The target is a lipid/polyisoprenoid-binding YceI-like domain-containing protein from Alphaproteobacteria.

Target sequence: MVYFAMGPIDEVFWQTEPELFASLPGGAAIIDWFGFMPSFHDAHLADLTISNGTATIKIDAFRMTSEVDERGYFILDRHAQVTIAIGKVSGLLLRGDAQSIISQLGIRRIAEDRKISNTCVGPRAGDFEVSFDTSYGMEGTIFGEEVVLSLTPENPS

Starting minibinder: MDLSLRIILVDDVAIFYVNGDEIFRIPPDGRFEIAILLDDDGRPGLFVAYFYDEDGNRLFEYIVRE

Predicted structure:
Amino acid sequence: MVYFAMGPIDEVFWQTEPELFASLPGGAAIIDWFGFMPSFHDAHLADLTISNGTATIKIDAFRMTSEVDERGYFILDRHAQVTIAIGKVSGLLLRGDAQSIISQLGIRRIAEDRKISNTCVGPRAGDFEVSFDTSYGMEGTIFGEEVVLSLTPENPS
Amino acid sequence: MDLSLRIILVDDVAIFYVNGDEIFRIPPDGRFEIAILLDDDGRPGLFVAYFYDEDGNRLFEYIVRE
């Protein structure tokens, strides 16, 4: 039986350290684009790919402004697709439904080796963990040795 | 031997591709479980995907074993 370890189910979701995010390739540019480290809350998880040991998460993201429209909703701007590329992936665990509105997403280095199966060597201390959940119960975690971030503004004309 | 997965999420539908071929399309209330464990060369030690309807019936499975 394959044993899945997505982290403690009842734990409060952990947050990305801003200094780590800024230190990742591409992280500073994302912060400059939005004016802050994005949480990805309410962003759309559009695409998840794993090929040749690299996993790629594509997120349709935005900035929430302090202005409201005529319906009372905050006006959104600076729409961009953020790509999180995780290299040398050791494991990907994903479950839930097709709802793709992100509730939270975090990137961290793990402090100790993780056992994610009974049969394979799991991720090791110092590797990255990228974890997320959605508003309706999709959740995922990806372990890898490298993380590279990039940004593609929407409608870059 | 290349093995790739792509999941596209549009309008509460998840579309799953393996090596470029659509293998399953999950409707809004369906569920899935996926585990991929890779060795140091990026080859799968385990690739398992299970797909369910909203009542928990297994509709489809995709399994690659070493």

The structures and binding effects described here are plausible, but all are computed predictions rather than measurements.

## Variant 1: V13→G

Would V13→G make the binder weaker or stronger? Much weaker, the prediction says. V13, in the binder's second strand, only grazes target A98, yet with glycine no reliable bound pose emerges. Valine favors strands and glycine is flexible, so the mutation may unsettle the binder's own fold.

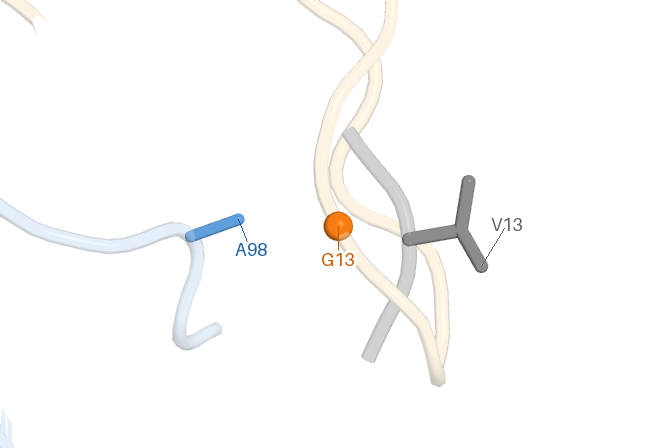
V13→G is shown with target A98; close-ups draw the old side chain gray, the new one orange and target residues blue. In every panel, a dashed line is a polar contact in that particular model; only those that persist from model to model count as bonds in the text.

## Variant 2: V48→E

Is V48→E likely to harm binding? No, it is predicted to help. Neither valine nor glutamate at this fifth-strand position keeps a steady contact with the target, so contacts do not explain the gain. This variant becomes the baseline.

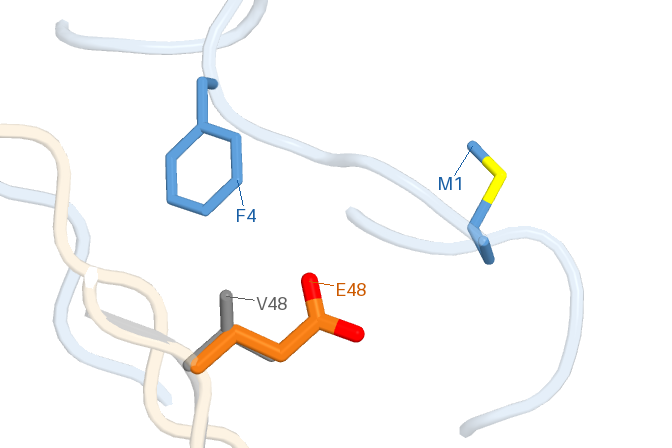
V48→E is shown with target M1 and F4.

## Variant 3: R31→T/I36→Y

True or false: R31→T/I36→Y binds about as well as the baseline? True, as modelled. In the binder's fourth strand, T31 keeps arginine's contact with target G96 and adds D97. Y36 retains the packing on target I50 and L92 and the backbone hydrogen bond to L92, while also reaching V89. The extra contacts bring no net gain, and neither mutation is kept.

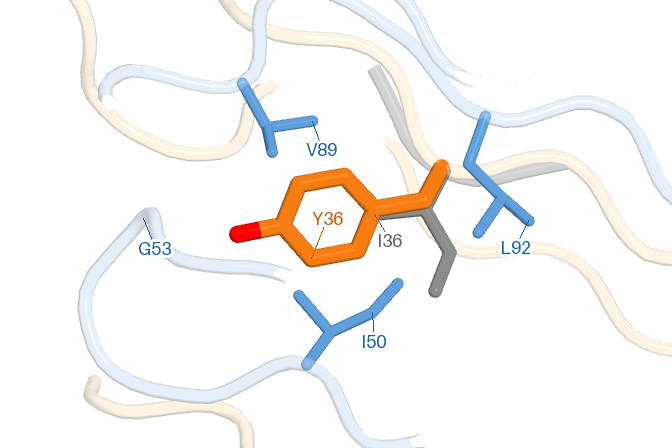
I36→Y is shown with target I50, G53, V89 and L92.

## Variant 4: A14→I/A35→L

Where does A14→I/A35→L land relative to the baseline? Far below it in predicted binding. Second-strand position 14 still rests on target A98, while fourth-strand position 35 trades target F4 for V2 and L93. Binder L9 loses its backbone hydrogen bonds to target H44 and A46 and its contact with A98. Added bulk may push the first strand away, though this pair cannot show which mutation is responsible.

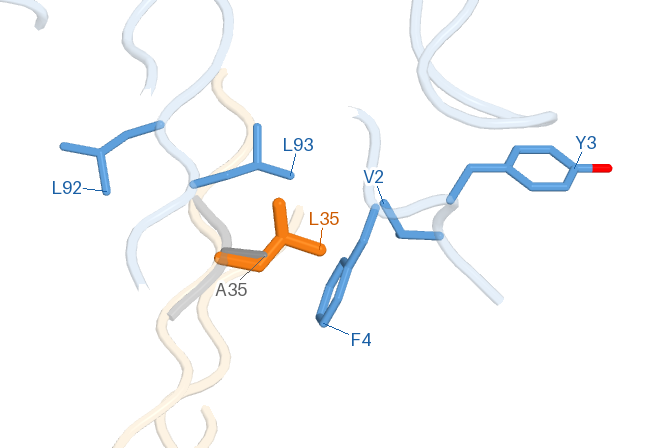
A35→L is shown with target V2, Y3, F4, L92 and L93.

## Variant 5: A35→M/I36→F

Does A35→M/I36→F enhance affinity? No, predicted affinity falls. M35 keeps target F4 and adds V2 and L93. F36 stays hydrogen-bonded to the backbone of target L92, but its packing moves from L92 to V89. Nearby, binder L38 loses its backbone bond to target S90. Two larger neighbors may fit this strand pairing poorly.

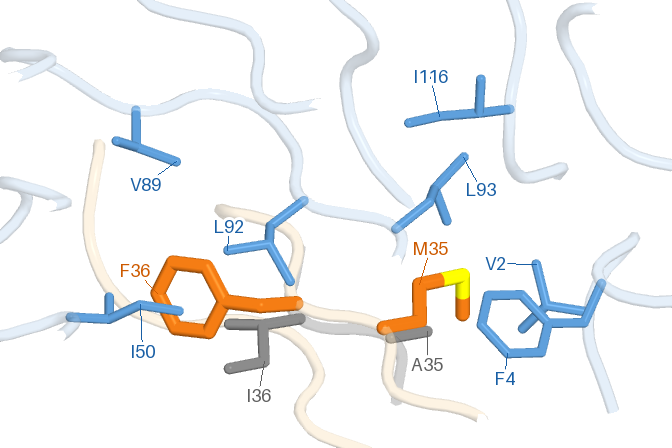
A35→M/I36→F is shown with target V2, F4, I50, V89, L92, L93 and I116.

## Variant 6: I7→A

Would I7→A weaken or strengthen predicted binding? Probably neither. This first-strand residue holds target L48 through a backbone hydrogen bond, which alanine makes too. Binder L5 stops packing on target I50, at no evident cost. The main chain seems to matter most at position 7, and the baseline stands.

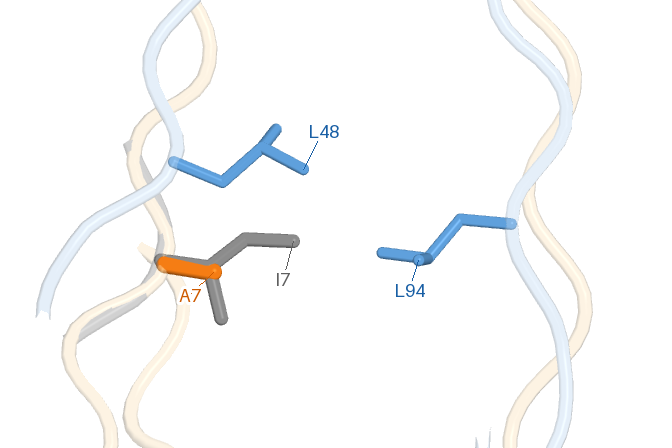
I7→A is shown with target L48 and L94.

## Variant 7: G30→Y/D40→W

Is G30→Y/D40→W likely to be harmful? No, it is expected to be neutral. Both positions lie in binder loops. Y30, like glycine, only brushes the target around G96 and D97. W40 settles against target K88 and V89, where aspartate had no lasting contact. Such peripheral packing apparently adds little, and the pair is dropped.

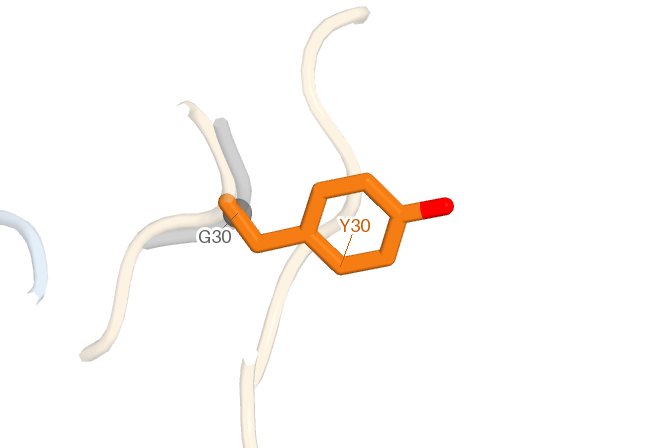
G30→Y is shown with no target residue near enough to draw.

## Variant 8: L5→D/L38→E

Is it true that L5→D/L38→E matches the baseline? No, its predicted binding is far worse. First-strand L5 packed on target I50 and bonded to its backbone, while loop residue L38 packed on target V89 and bonded to the backbone of S90. The acidic replacements lose all of this and the pose shifts. Binder R6 also loses its salt bridge to target D47, and binder I7 its bond to L48. Charges probably suit this hydrophobic patch badly, though the two effects cannot be separated.

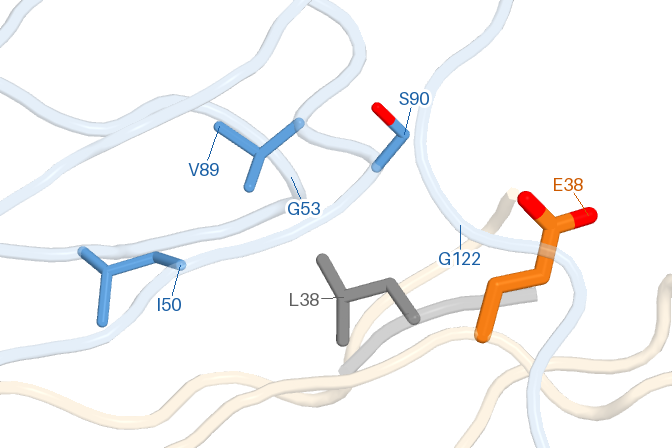
L38→E is shown with target I50, G53, V89, S90 and G122.

## Variant 9: I8→F/L38→S

Where does I8→F/L38→S stand against the baseline? Below it, by prediction. First-strand position 8 hardly meets target A46 and D47 with either side chain. S38 keeps the backbone bond to target S90 but replaces packing on V89 with a hydrogen bond to its backbone. Binder L9 also loses target A98. A polar contact may be a poor substitute for leucine's packing, although F8 could contribute.

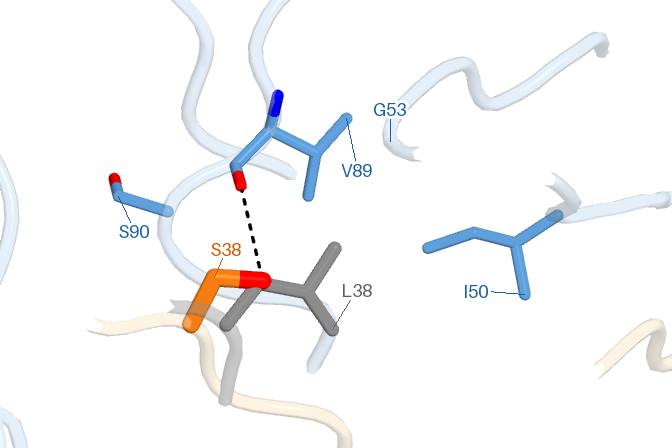
L38→S is shown with target I50, G53, V89 and S90.

## Variant 10: L9→F/I36→Y

Does L9→F/I36→Y show enhanced affinity? Yes, in the model. F9 preserves the backbone bonds to target H44 and A46 and the packing on L45, S100 and M138, exchanging A98 for A46. Y36 keeps target I50 and the backbone bond to L92, but no longer packs on L92. Binder S4 gains a hydrogen bond to target S51, and binder R43 meets V121.

The aromatic ring may fill the largely hydrophobic site around position 9 better. The earlier neutral variant containing Y36 points toward F9, but neither mutation is tested alone. Both join E48 in the new baseline.

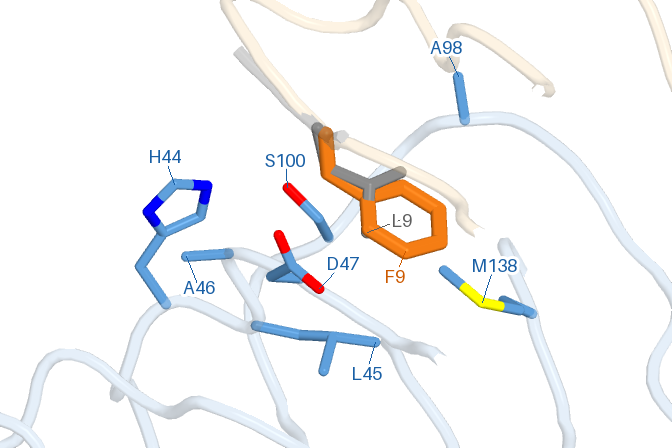
L9→F is shown with target H44, L45, A46, D47, A98, S100 and M138.

## Variant 11: S4→T

Is S4→T predicted to bind more weakly or more strongly? More weakly, most likely. Just before the first strand, threonine keeps serine's hydrogen bond to target S51 and adds packing there. Farther away, binder L38 loses its backbone bond to target S90, and binder R43 leaves V121. The extra methyl may nudge the binder, but local contacts do not explain the loss.

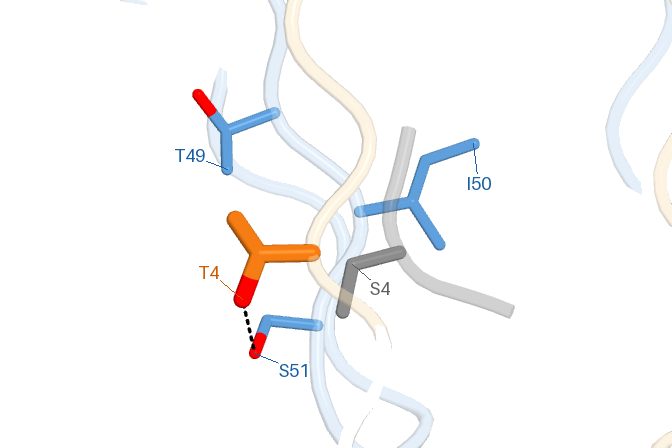
S4→T is shown with target T49, I50 and S51.

## Variant 12: D39→N

Is D39→N likely to hurt? No, the computed effect is neutral. Neither side chain at this loop position engages the target consistently, so the charge appears dispensable. The baseline keeps D39.

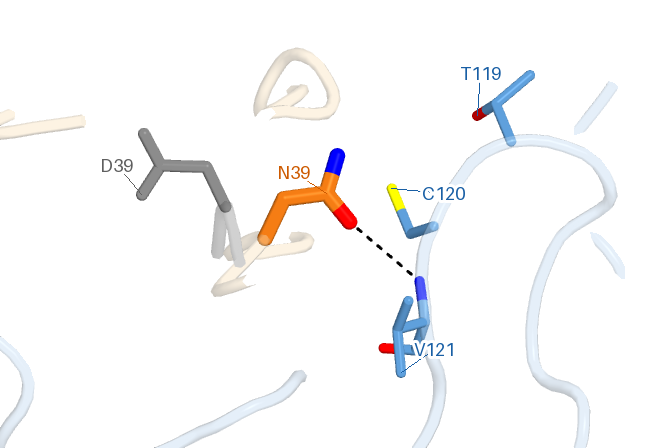
D39→N is shown with target T119, C120 and V121.

## Variant 13: A14→I/G30→A

True or false: A14→I/G30→A and the baseline bind about equally? False; the variant is predicted to be far weaker. I14 still lies against target A98, and A30 remains at the fringe of target G96, D97 and A98. Yet binder E33 loses target R95, and binder L38 loses V89 and its bond to S90. Suspicion falls on I14, shared with an earlier steep drop.

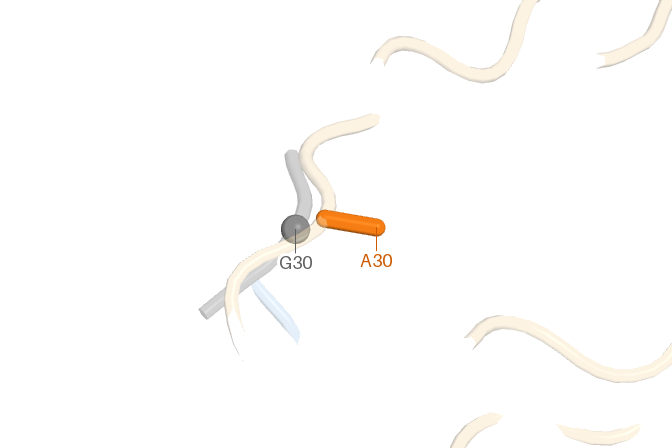
G30→A is shown with no target residue within drawing range.

## Variant 14: A14→I

Where does A14→I land on its own? Far below the baseline in modelled binding, so this mutation is enough for a large loss. Contact with target A98 persists, and binder G30 gains a backbone bond to it. However, binder S4 loses its bond to target S51, and binder L38 again releases V89 and S90. Branched isoleucine probably needs more room than this spot offers, disturbing the fit elsewhere.

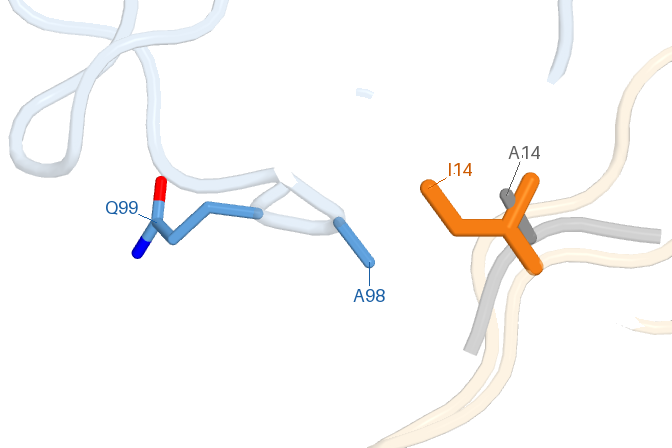
A14→I is shown with target A98 and Q99.

## Variant 15: A14→I/L37→I

Does A14→I/L37→I improve affinity over the baseline? No, predicted affinity drops sharply. I14 again sits on target A98. In the fourth strand, I37 gives up leucine's packing on target I116 and C120, merely skimming S90, G91 and S117. Since I14 alone causes a large drop, the cost of I37 is unknown.

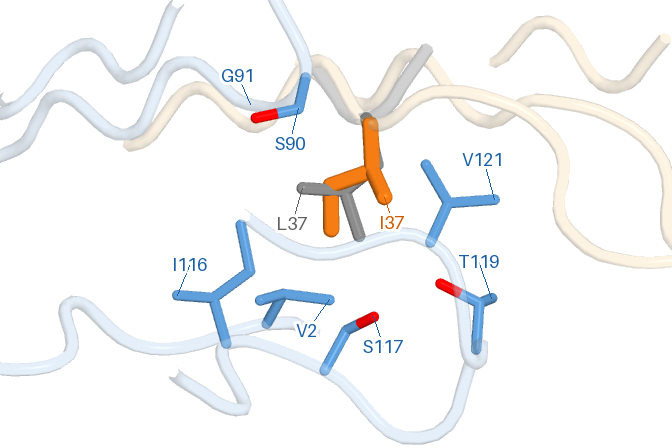
L37→I is shown with target V2, S90, G91, I116, S117, T119 and V121.

## Variant 16: D40→L

Is D40→L expected to bind more weakly or more strongly? Probably neither; the prediction is roughly equal. Aspartate scarcely reached target V121, whereas leucine packs on T119 and C120. Binder L38 gives up target V89 and S90 for a backbone bond to V121, and binder R43 loses V121. Gains and losses may cancel, so losing the S90 bond is not always costly. The mutation is not kept.

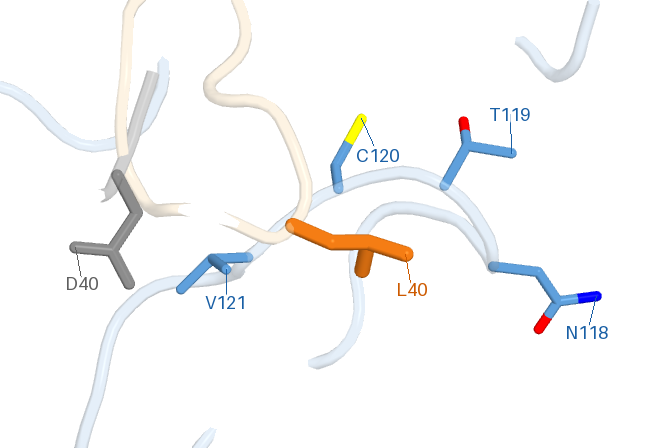
D40→L is shown with target N118, T119, C120 and V121, with the old binder overlaid on the new pose.

## The resulting design

The best design is variant 10, carrying L9→F/I36→Y/V48→E. It is predicted to bind far better than the start, with a confidently modelled interface.

Final sequence: MDLSLRIIFVDDVAIFYVNGDEIFRIPPDGRFEIAYLLDDDGRPGLFEAYFYDEDGNRLFEYIVRE

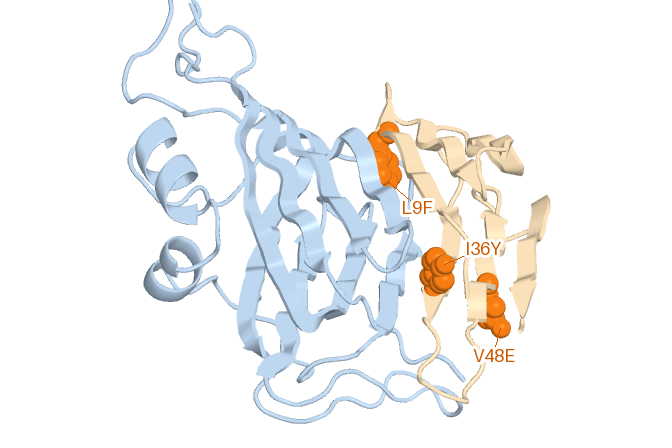
The final complex shows the target in pale blue, the binder in pale orange and side chains changed from the start as orange spheres.

## What this target wants

The predictions favor a binder that pairs backbones with two target strands. Binder positions 5, 7 and 9 bond along target H44 to I50, while positions 32, 34, 36 and 38 bond along target G96 to S90.

The favored side chains there are mostly hydrophobic: binder F9 against target L45 and M138, F32 and I34 around target L94, and Y36 against target I50. Binder L37 covers target I116 and C120, and binder L38 covers V89. Polar support comes from binder S4 to target S51 and binder R6 to target D47. Binder E48 is favored without a steady contact, while position 7 tolerates alanine and loop positions 39 and 40 tolerate the changes tried.

The predictions argue for a small residue at binder position 14, and against isoleucine there, glycine at 13 and threonine at 4. With less certainty, because these come only in pairs, they also disfavor bulk at 35, acid at 5 and polar or charged residues at 38.